# Nanobody edits at the interface with a bacterial ester cyclase

## The target and its site

The target is a bacterial ester cyclase, possibly a single domain of a larger protein. Its site is a largely polar surface of strands, bordered by loops and helices. All structures and binding effects described here are computed, and none is measured.

Target sequence: MMETMTENKAVVRRFNEEVIAEGNLESFKELMDEQFINRSAPEGMDNGPAGMIYFFNEILRPAMPDIHVTIHQQVAEGDLVTTRKTISGTQTGALLGIPATGRAVNIDVIDIVRVKDGKYFEHWGITSLPEVLSQLQN

Starting nanobody (VHH) sequence: QVQLQESGGGLVQAGGSLRLSCTTSGFTDSIVILSWFRQAPGEEREFVGRIIIEDGSTRYADSVKGRFTISRDNAKNTFYLQMNSLKTEDTAVYYCAARDIELGEAYWGQGTQVTVSS

Predicted starting complex, target first:
Amino acid sequence: MMETMTENKAVVRRFNEEVIAEGNLESFKELMDEQFINRSAPEGMDNGPAGMIYFFNEILRPAMPDIHVTIHQQVAEGDLVTTRKTISGTQTGALLGIPATGRAVNIDVIDIVRVKDGKYFEHWGITSLPEVLSQLQN
Amino acid sequence: QVQLQESGGGLVQAGGSLRLSCTTSGFTDSIVILSWFRQAPGEEREFVGRIIIEDGSTRYADSVKGRFTISRDNAKNTFYLQMNSLKTEDTAVYYCAARDIELGEAYWGQGTQVTVSS
């Protein structure tokens, strides 16, 4: 139904704003299924809820504490939500071994989330993070 | 071109208040966030807070939450950092910064010194 797809888009918007940008752990617990799997998790990283929150809370947000998520488009079909977004910040802390540069960080993301009972259940994504890291080193 | 200039720094007694200004020019629609940072000698820049330009929502570092407030002038050219209940630990050079999400640029002011004496 269109109402369910609208509700699923809202779940993804809340996750991006409250969890990714603000680091709200109560929102993380509310919006994340315990059986969640990130099908695009980097090799060697936990592909469950713990891996995802570790990346945002321990790697990304400390490197750019003024982090912000701009959602450009969302498309929903069935239980899937596709989001095109930019995760941005000012690199004032170390990021994956790169010392603070004071430069803008803009990570372009297209991801797909399967939403189950109002919670993140499955995730696929492609990001420009590797290119951003290469640019920060130059 | 995008320019930011801080003003209003100075010497203030602990427990006092001070208001910093960040005067802006050349902002485009793709500049969506204004942030305040501070840097004490020999330390890395520390995040203080930020305001989302479109909706005015704010976020603050834990070390200043409840004491500092970011706001914007009605003419929309100036952002403020109201600092209350100042502590000696707040002594730093304060910077405002803006980000352009389409161009991927960060713009920094030159900084203004705040010194909090005991």
């Amino acid at each position: 139904m269109m109402e369910t797809m609208t509700e699923n888009k809202a779940v993804v918007r809340r996750f991006n704003e409250e969890v990714i940008a603000e680091g709200n752990l109560e929102s993380f617990k509310e919006l994340m299924d315990e059986q969640f799997i990130n099908r695009s998790a980097p090799e060697g990283m936990d592909n469950g809820p713990a891996g995802m929150i570790y990346f945002f809370n321990e790697i990304l947000r400390p490197a750019m504490p003024d982090i912000h998520v701009t959602i450009h488009q969302q498309v929903a079909e069935g239980d899937l939500v596709t989001t095109r977004k930019t995760i941005s910040g000012t690199q004032t802390g170390a990021l994956l071994g790169i010392p603070a540069t004071g430069r803008a960080v803009n990570i372009d993301v297209i991801d797909i989330v399967r939403v189950k009972d109002g919670k993140y259940f499955e995730h696929w994504g492609i990001t420009s993070l590797p290119e951003v890291l290469s640019q920060l080193q130059n | 071109q995008v320019q930011l200039q801080e003003s209003g720094g100075g010497l203030v007694q602990a427990g006092g208040s001070l208001r910093l200004s960040c005067t802006t020019s050349g902002f485009t629609d793709s500049i969506v966030i204004l942030s305040w940072f501070r840097q004490a000698p020999g330390e890395e820049r520390e995040f203080v807070g930020r305001i989302i330009i479109e909706d005015g929502s704010t976020r603050y570092a834990d070390s200043v939450k409840g004491r500092f407030t970011i706001s914007r002038d009605n003419a929309k050219n100036t952002f403020y950092l109201q600092m209350n209940s100042l502590k000696t630990e707040d002594t730093a050079v304060y910077y405002c910064a803006a980000r352009d999400i389409e161009l991927g640029e960060a713009y920094w002011g030159q900084g203004t010194q705040v010194t909090v004496s005991s």

Residues are numbered sequentially along each chain, without an antibody numbering scheme. In the starting design, binder S35, F37 and F47 gather around the target loop bearing P65 and D66, while binder R50 and R59 in CDR2 form salt bridges with target E22. CDR3 lies across the strands, and binder framework residue W108 rests against target T90, T92 and G102. Each design is compared with its parent, the best design up to that point.

## CDR3 and the target strands

The first design carries E105F, at a CDR3 glutamate that only grazes target A104. The predicted effect is strongly negative. The model cannot place this nanobody on the target with confidence. A rigid aromatic ring may be hard for the loop to accommodate, but the sparse contact does not explain so large a loss.

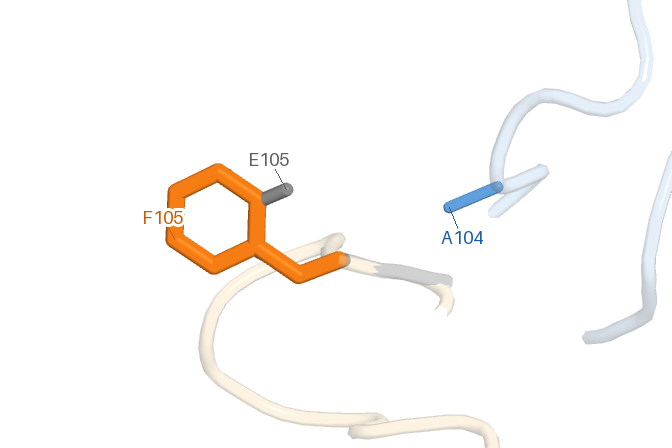
E105F beside target A104, with the old side chain in gray, the new one in orange and the target in blue. These views use one predicted model apiece and draw its polar contacts as dashes; the discussion ignores those that don't recur across predictions.

E105K reverses the charge of the same glutamate at the edge of target A104. It is predicted to weaken binding greatly. Again no reliable complex emerges, leaving the cause uncertain, and the starting design remains the parent.

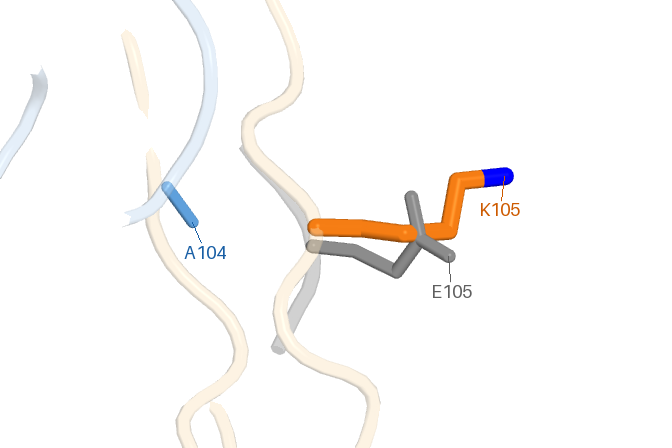
E105K beside target A104.

R99N shortens a CDR3 arginine that forms a salt bridge with target D66, hydrogen-bonds to the D66 backbone, S88 and T90, and lies against G89, T90 and A104. The predicted effect is large and positive. The asparagine hydrogen-bonds to the backbone of target G89. Elsewhere, binder I33 gains contact with target D66 and S88, and the backbone of binder D100 bonds to target N106. Despite its many interactions, the long arginine probably keeps its neighbors from settling onto the target. R99N is carried forward.

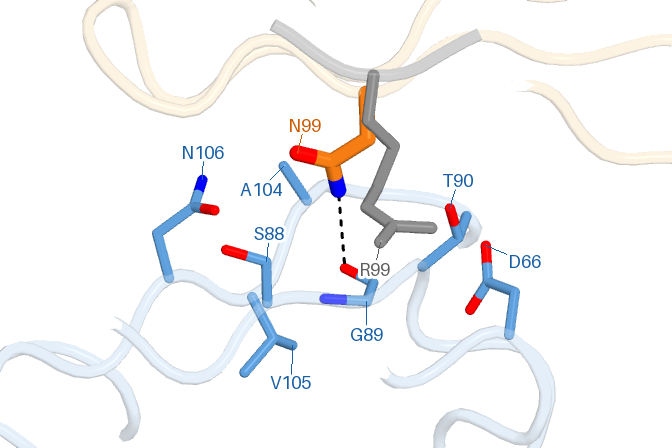
R99N among target D66, S88, G89, T90 and N106.

G104N adds a side chain to a CDR3 glycine that makes only faint contact with target A104 and N106. This edit is predicted to strengthen binding. The new amide hydrogen-bonds to target N106 and Q135, and binder N99 also gains a bond to target N106. Because amides both donate and accept hydrogen bonds, they seem well suited to this polar patch. The parent becomes R99N+G104N.

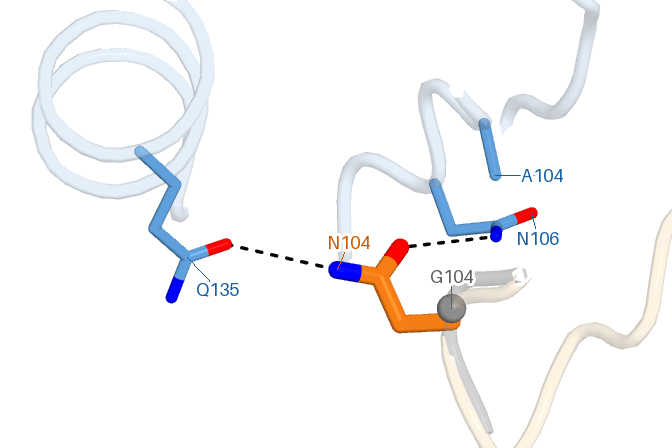
G104N with target A104, N106 and Q135.

A106Q lengthens a CDR3 alanine that rests against target R103 and A104. Predicted binding is essentially unchanged. Glutamine keeps those contacts and reaches target T90, where it packs and hydrogen-bonds. The cost of ordering a flexible side chain may cancel that gain, and the edit is not kept.

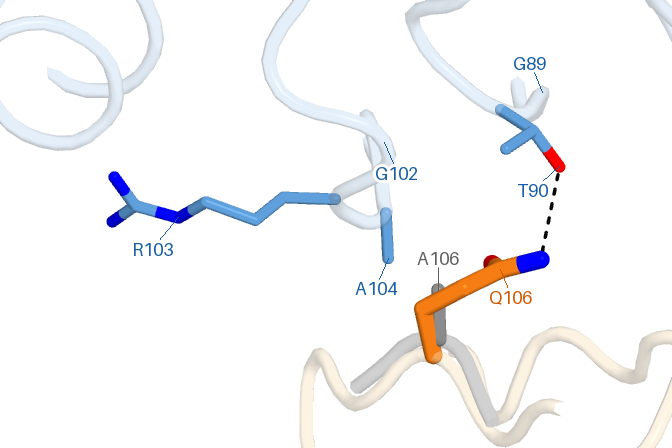
A106Q with target T90, R103 and A104.

N99Y replaces the asparagine that bonds to target N106 and the G89 backbone. A large negative effect is predicted, and the model finds no dependable binding arrangement. Tyrosine, like arginine, probably extends too far for the space against the strands.

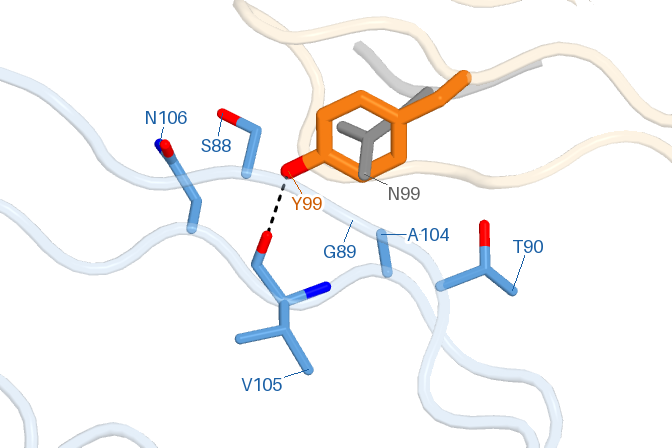
N99Y near target S88, G89, T90 and N106.

## The CDRs around target D66, H68 and the strands

I52L moves the branch point of a CDR2 side chain that lies against target H68. The edit is predicted to weaken binding. Leucine still meets H68, but binder R50 loses its hydrogen bond to the backbone of target I67. This suggests that the shape at binder position 52 affects how the nearby arginine sits.

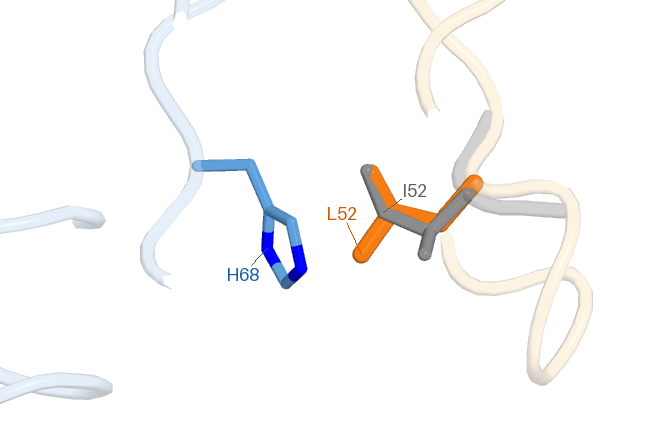
I52L beside target H68.

In CDR3, N99H puts an imidazole in place of the amide bonded to target G89 and N106. The predicted effect is neutral. Histidine preserves those bonds and adds packing against target S88, G89 and A104. Its ring, smaller than that of tyrosine, appears to fit without offering an advantage, so the parent keeps N99.

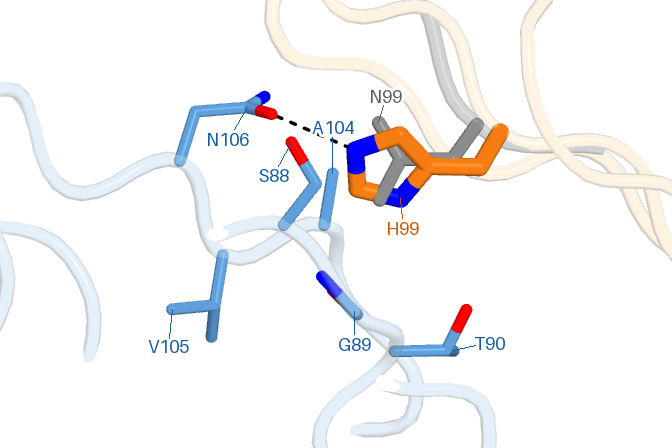
N99H with target S88, G89, A104 and N106.

S35K changes a CDR1 serine that hydrogen-bonds to target D66. Binding is predicted to weaken sharply, and the complex can no longer be modelled with confidence. Although lysine complements the charge of aspartate, there is probably too little room for it where a short serine already reaches the target.

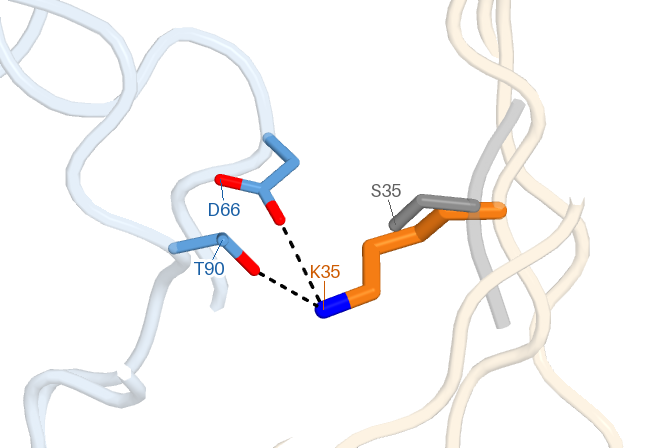
S35K near target D66 and T90.

E105M returns to the CDR3 glutamate that skims target A104. The prediction shows no appreciable change, and the edit is set aside. Methionine makes similarly slight contact, so a negative charge seems dispensable here in this parent. Phenylalanine and lysine were tested on the starting design, so the contrast could reflect either the side chains or the surrounding loop.

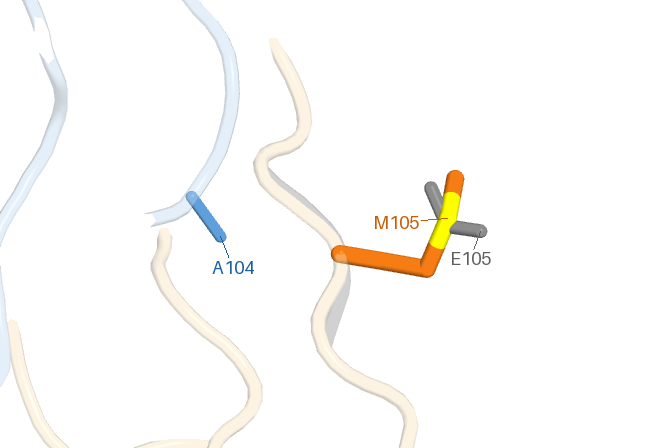
E105M beside target A104.

I52G removes the CDR2 side chain that leans on target H68. The predicted effect is positive. Glycine hardly reaches H68, but binder R50 now packs against it and bonds to the backbone of target D66, while binder S35 gains packing against D66. Binder R59 loses its salt bridge with target E22 and its bond to the I67 backbone. Together with the leucine result, this suggests that room for R50 matters more than direct contact from position 52. The parent becomes R99N+G104N+I52G.

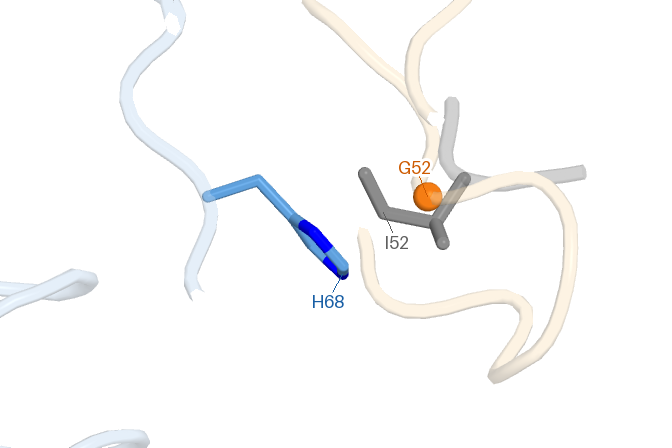
I52G beside target H68.

D55T alters a CDR2 aspartate that, in this parent, hydrogen-bonds to target H68 and sits against it. It is predicted to weaken binding. Threonine only brushes H68. Binder V32 gains contact with that histidine, but binder R50 loses it, and binder R59 no longer packs against target R61. A carboxylate is probably a better partner for the imidazole than the hydroxyl of threonine.

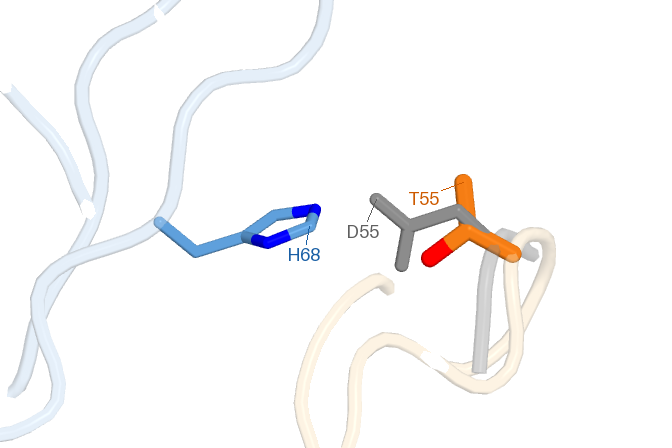
D55T beside target H68.

I101L exchanges isomers at a CDR3 position that now contacts target T86 and N106. Predicted binding stays about level. Leucine retains only the T86 contact, implying that packing against target N106 from here contributes little. The parent keeps isoleucine.

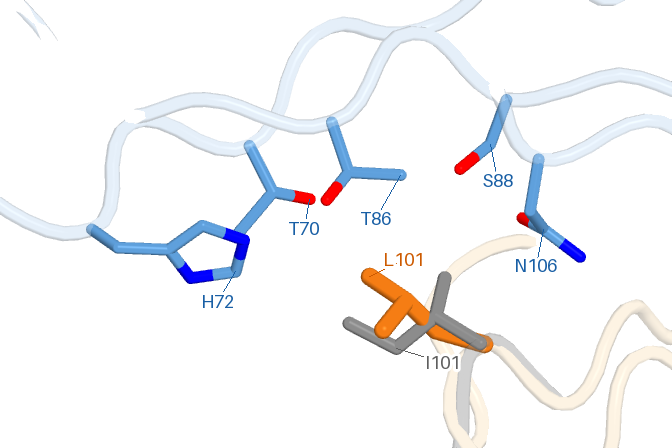
I101L with target T70, T86 and N106.

## From target E22 across to the strands

R50H replaces the CDR2 arginine that pairs with target E22, bonds to the backbones of D66 and I67, and packs against D66 and H68. The predicted effect is negative. Histidine retains only the D66 interactions. Binder S35 also loses its hold on target D66, and binder I33 leaves target S88. New contacts from binder R59 to target I67 and from binder I101 to target T70 do not compensate. The reach and charge of arginine probably let it link the target's helix and loop.

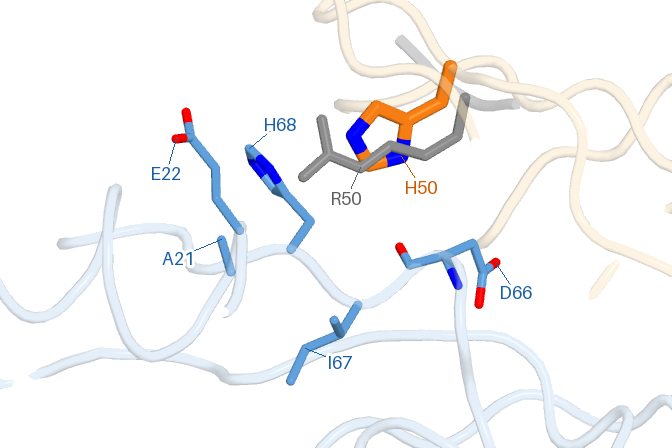
R50H with target E22, D66, I67 and H68.

D55H substitutes histidine for the aspartate bonded to target H68. Weaker binding is predicted. The new ring has no consistent contact with the target, and binder R59 again loses its packing against target R61. As with threonine, losing the hydrogen bond to H68 is the likely cause.

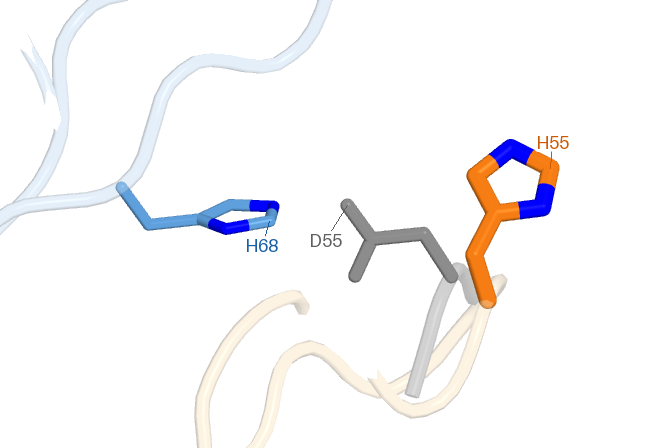
D55H near target H68.

N99V makes a nonpolar residue of the CDR3 asparagine bonded to target G89 and N106. The predicted effect is negligible, and the parent stands. Valine rests against target G89, and the backbone of binder D100 bonds to target N106, while binder D55 and I101 lose packing against target H68 and N106, respectively. Across the variants at position 99, compact size appears more important than hydrogen bonding.

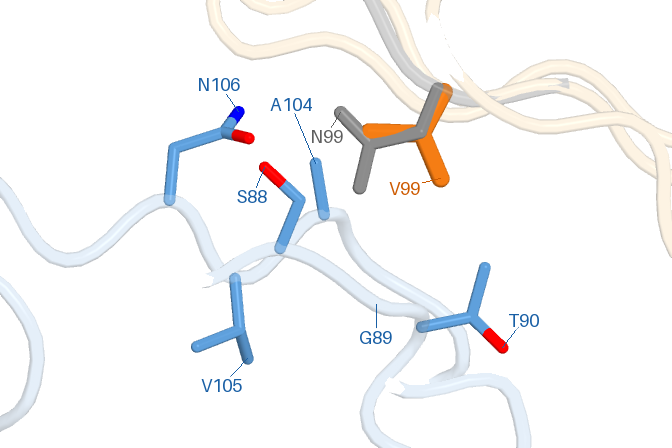
N99V with target S88, G89 and N106.

R59K edits a CDR2 arginine that bonds to the backbones of target A21 and P65 and lies against E22 and the similarly charged R61. Binding is predicted to remain much the same. Lysine keeps the P65 bond, touches A21 and stays close to R61, while binder D55 loses packing against target H68. Either basic residue seems adequate, and arginine is retained.

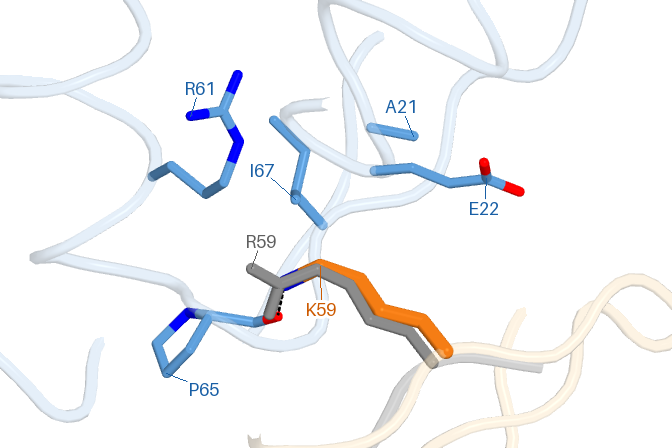
R59K with target A21, E22, R61 and P65.

V32A trims a CDR1 valine in marginal contact with target H68, T70 and S88. It makes no clear difference to predicted binding and is not adopted. Alanine still grazes H68 and T70, consistent with a peripheral role for this position.

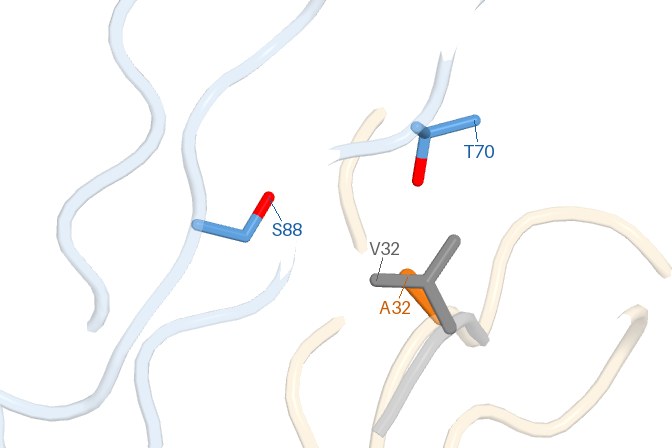
V32A near target T70 and S88.

## The whole interface

The best design overall is I52G+R99N+G104N. Its interface is modelled with confidence, and it is predicted to bind much more strongly than the starting design.

Final nanobody sequence: QVQLQESGGGLVQAGGSLRLSCTTSGFTDSIVILSWFRQAPGEEREFVGRIGIEDGSTRYADSVKGRFTISRDNAKNTFYLQMNSLKTEDTAVYYCAANDIELNEAYWGQGTQVTVSS

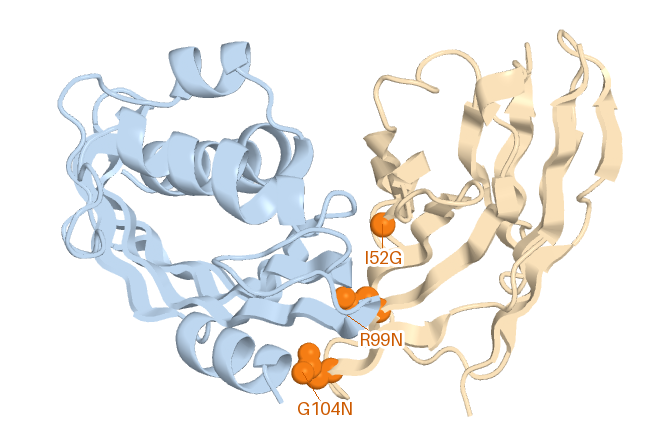
The final complex, with the target in pale blue, the binder in pale orange and side chains that differ from the start as orange spheres.

Around target D66 and H68, the predictions favor a small serine at binder position 35, an arginine at 50 that also reaches target E22, and an aspartate at 55 that bonds to H68. Glycine at 52 is preferred, apparently because it leaves room for that arginine. Binder I33, F37, F47 and W108 supply nonpolar packing, although no edit tests their importance.

Against the strands, the predictions favor a compact residue at binder position 99, where asparagine, histidine and valine perform alike, and an asparagine at 104 that bonds to target N106 and Q135. Binder positions 32, 59, 101 and 106 tolerate the substitutions examined without gaining from them.

The choices to avoid in the binder, according to the predictions, are arginine or tyrosine at 99, lysine at 35, histidine at 50, leucine at 52, and threonine or histidine at 55. Phenylalanine and lysine at 105 are also disfavored, at least in the starting design. Overall, this target appears to favor side chains sized to let their neighbors reach its surface, even when a larger residue would make more contacts of its own.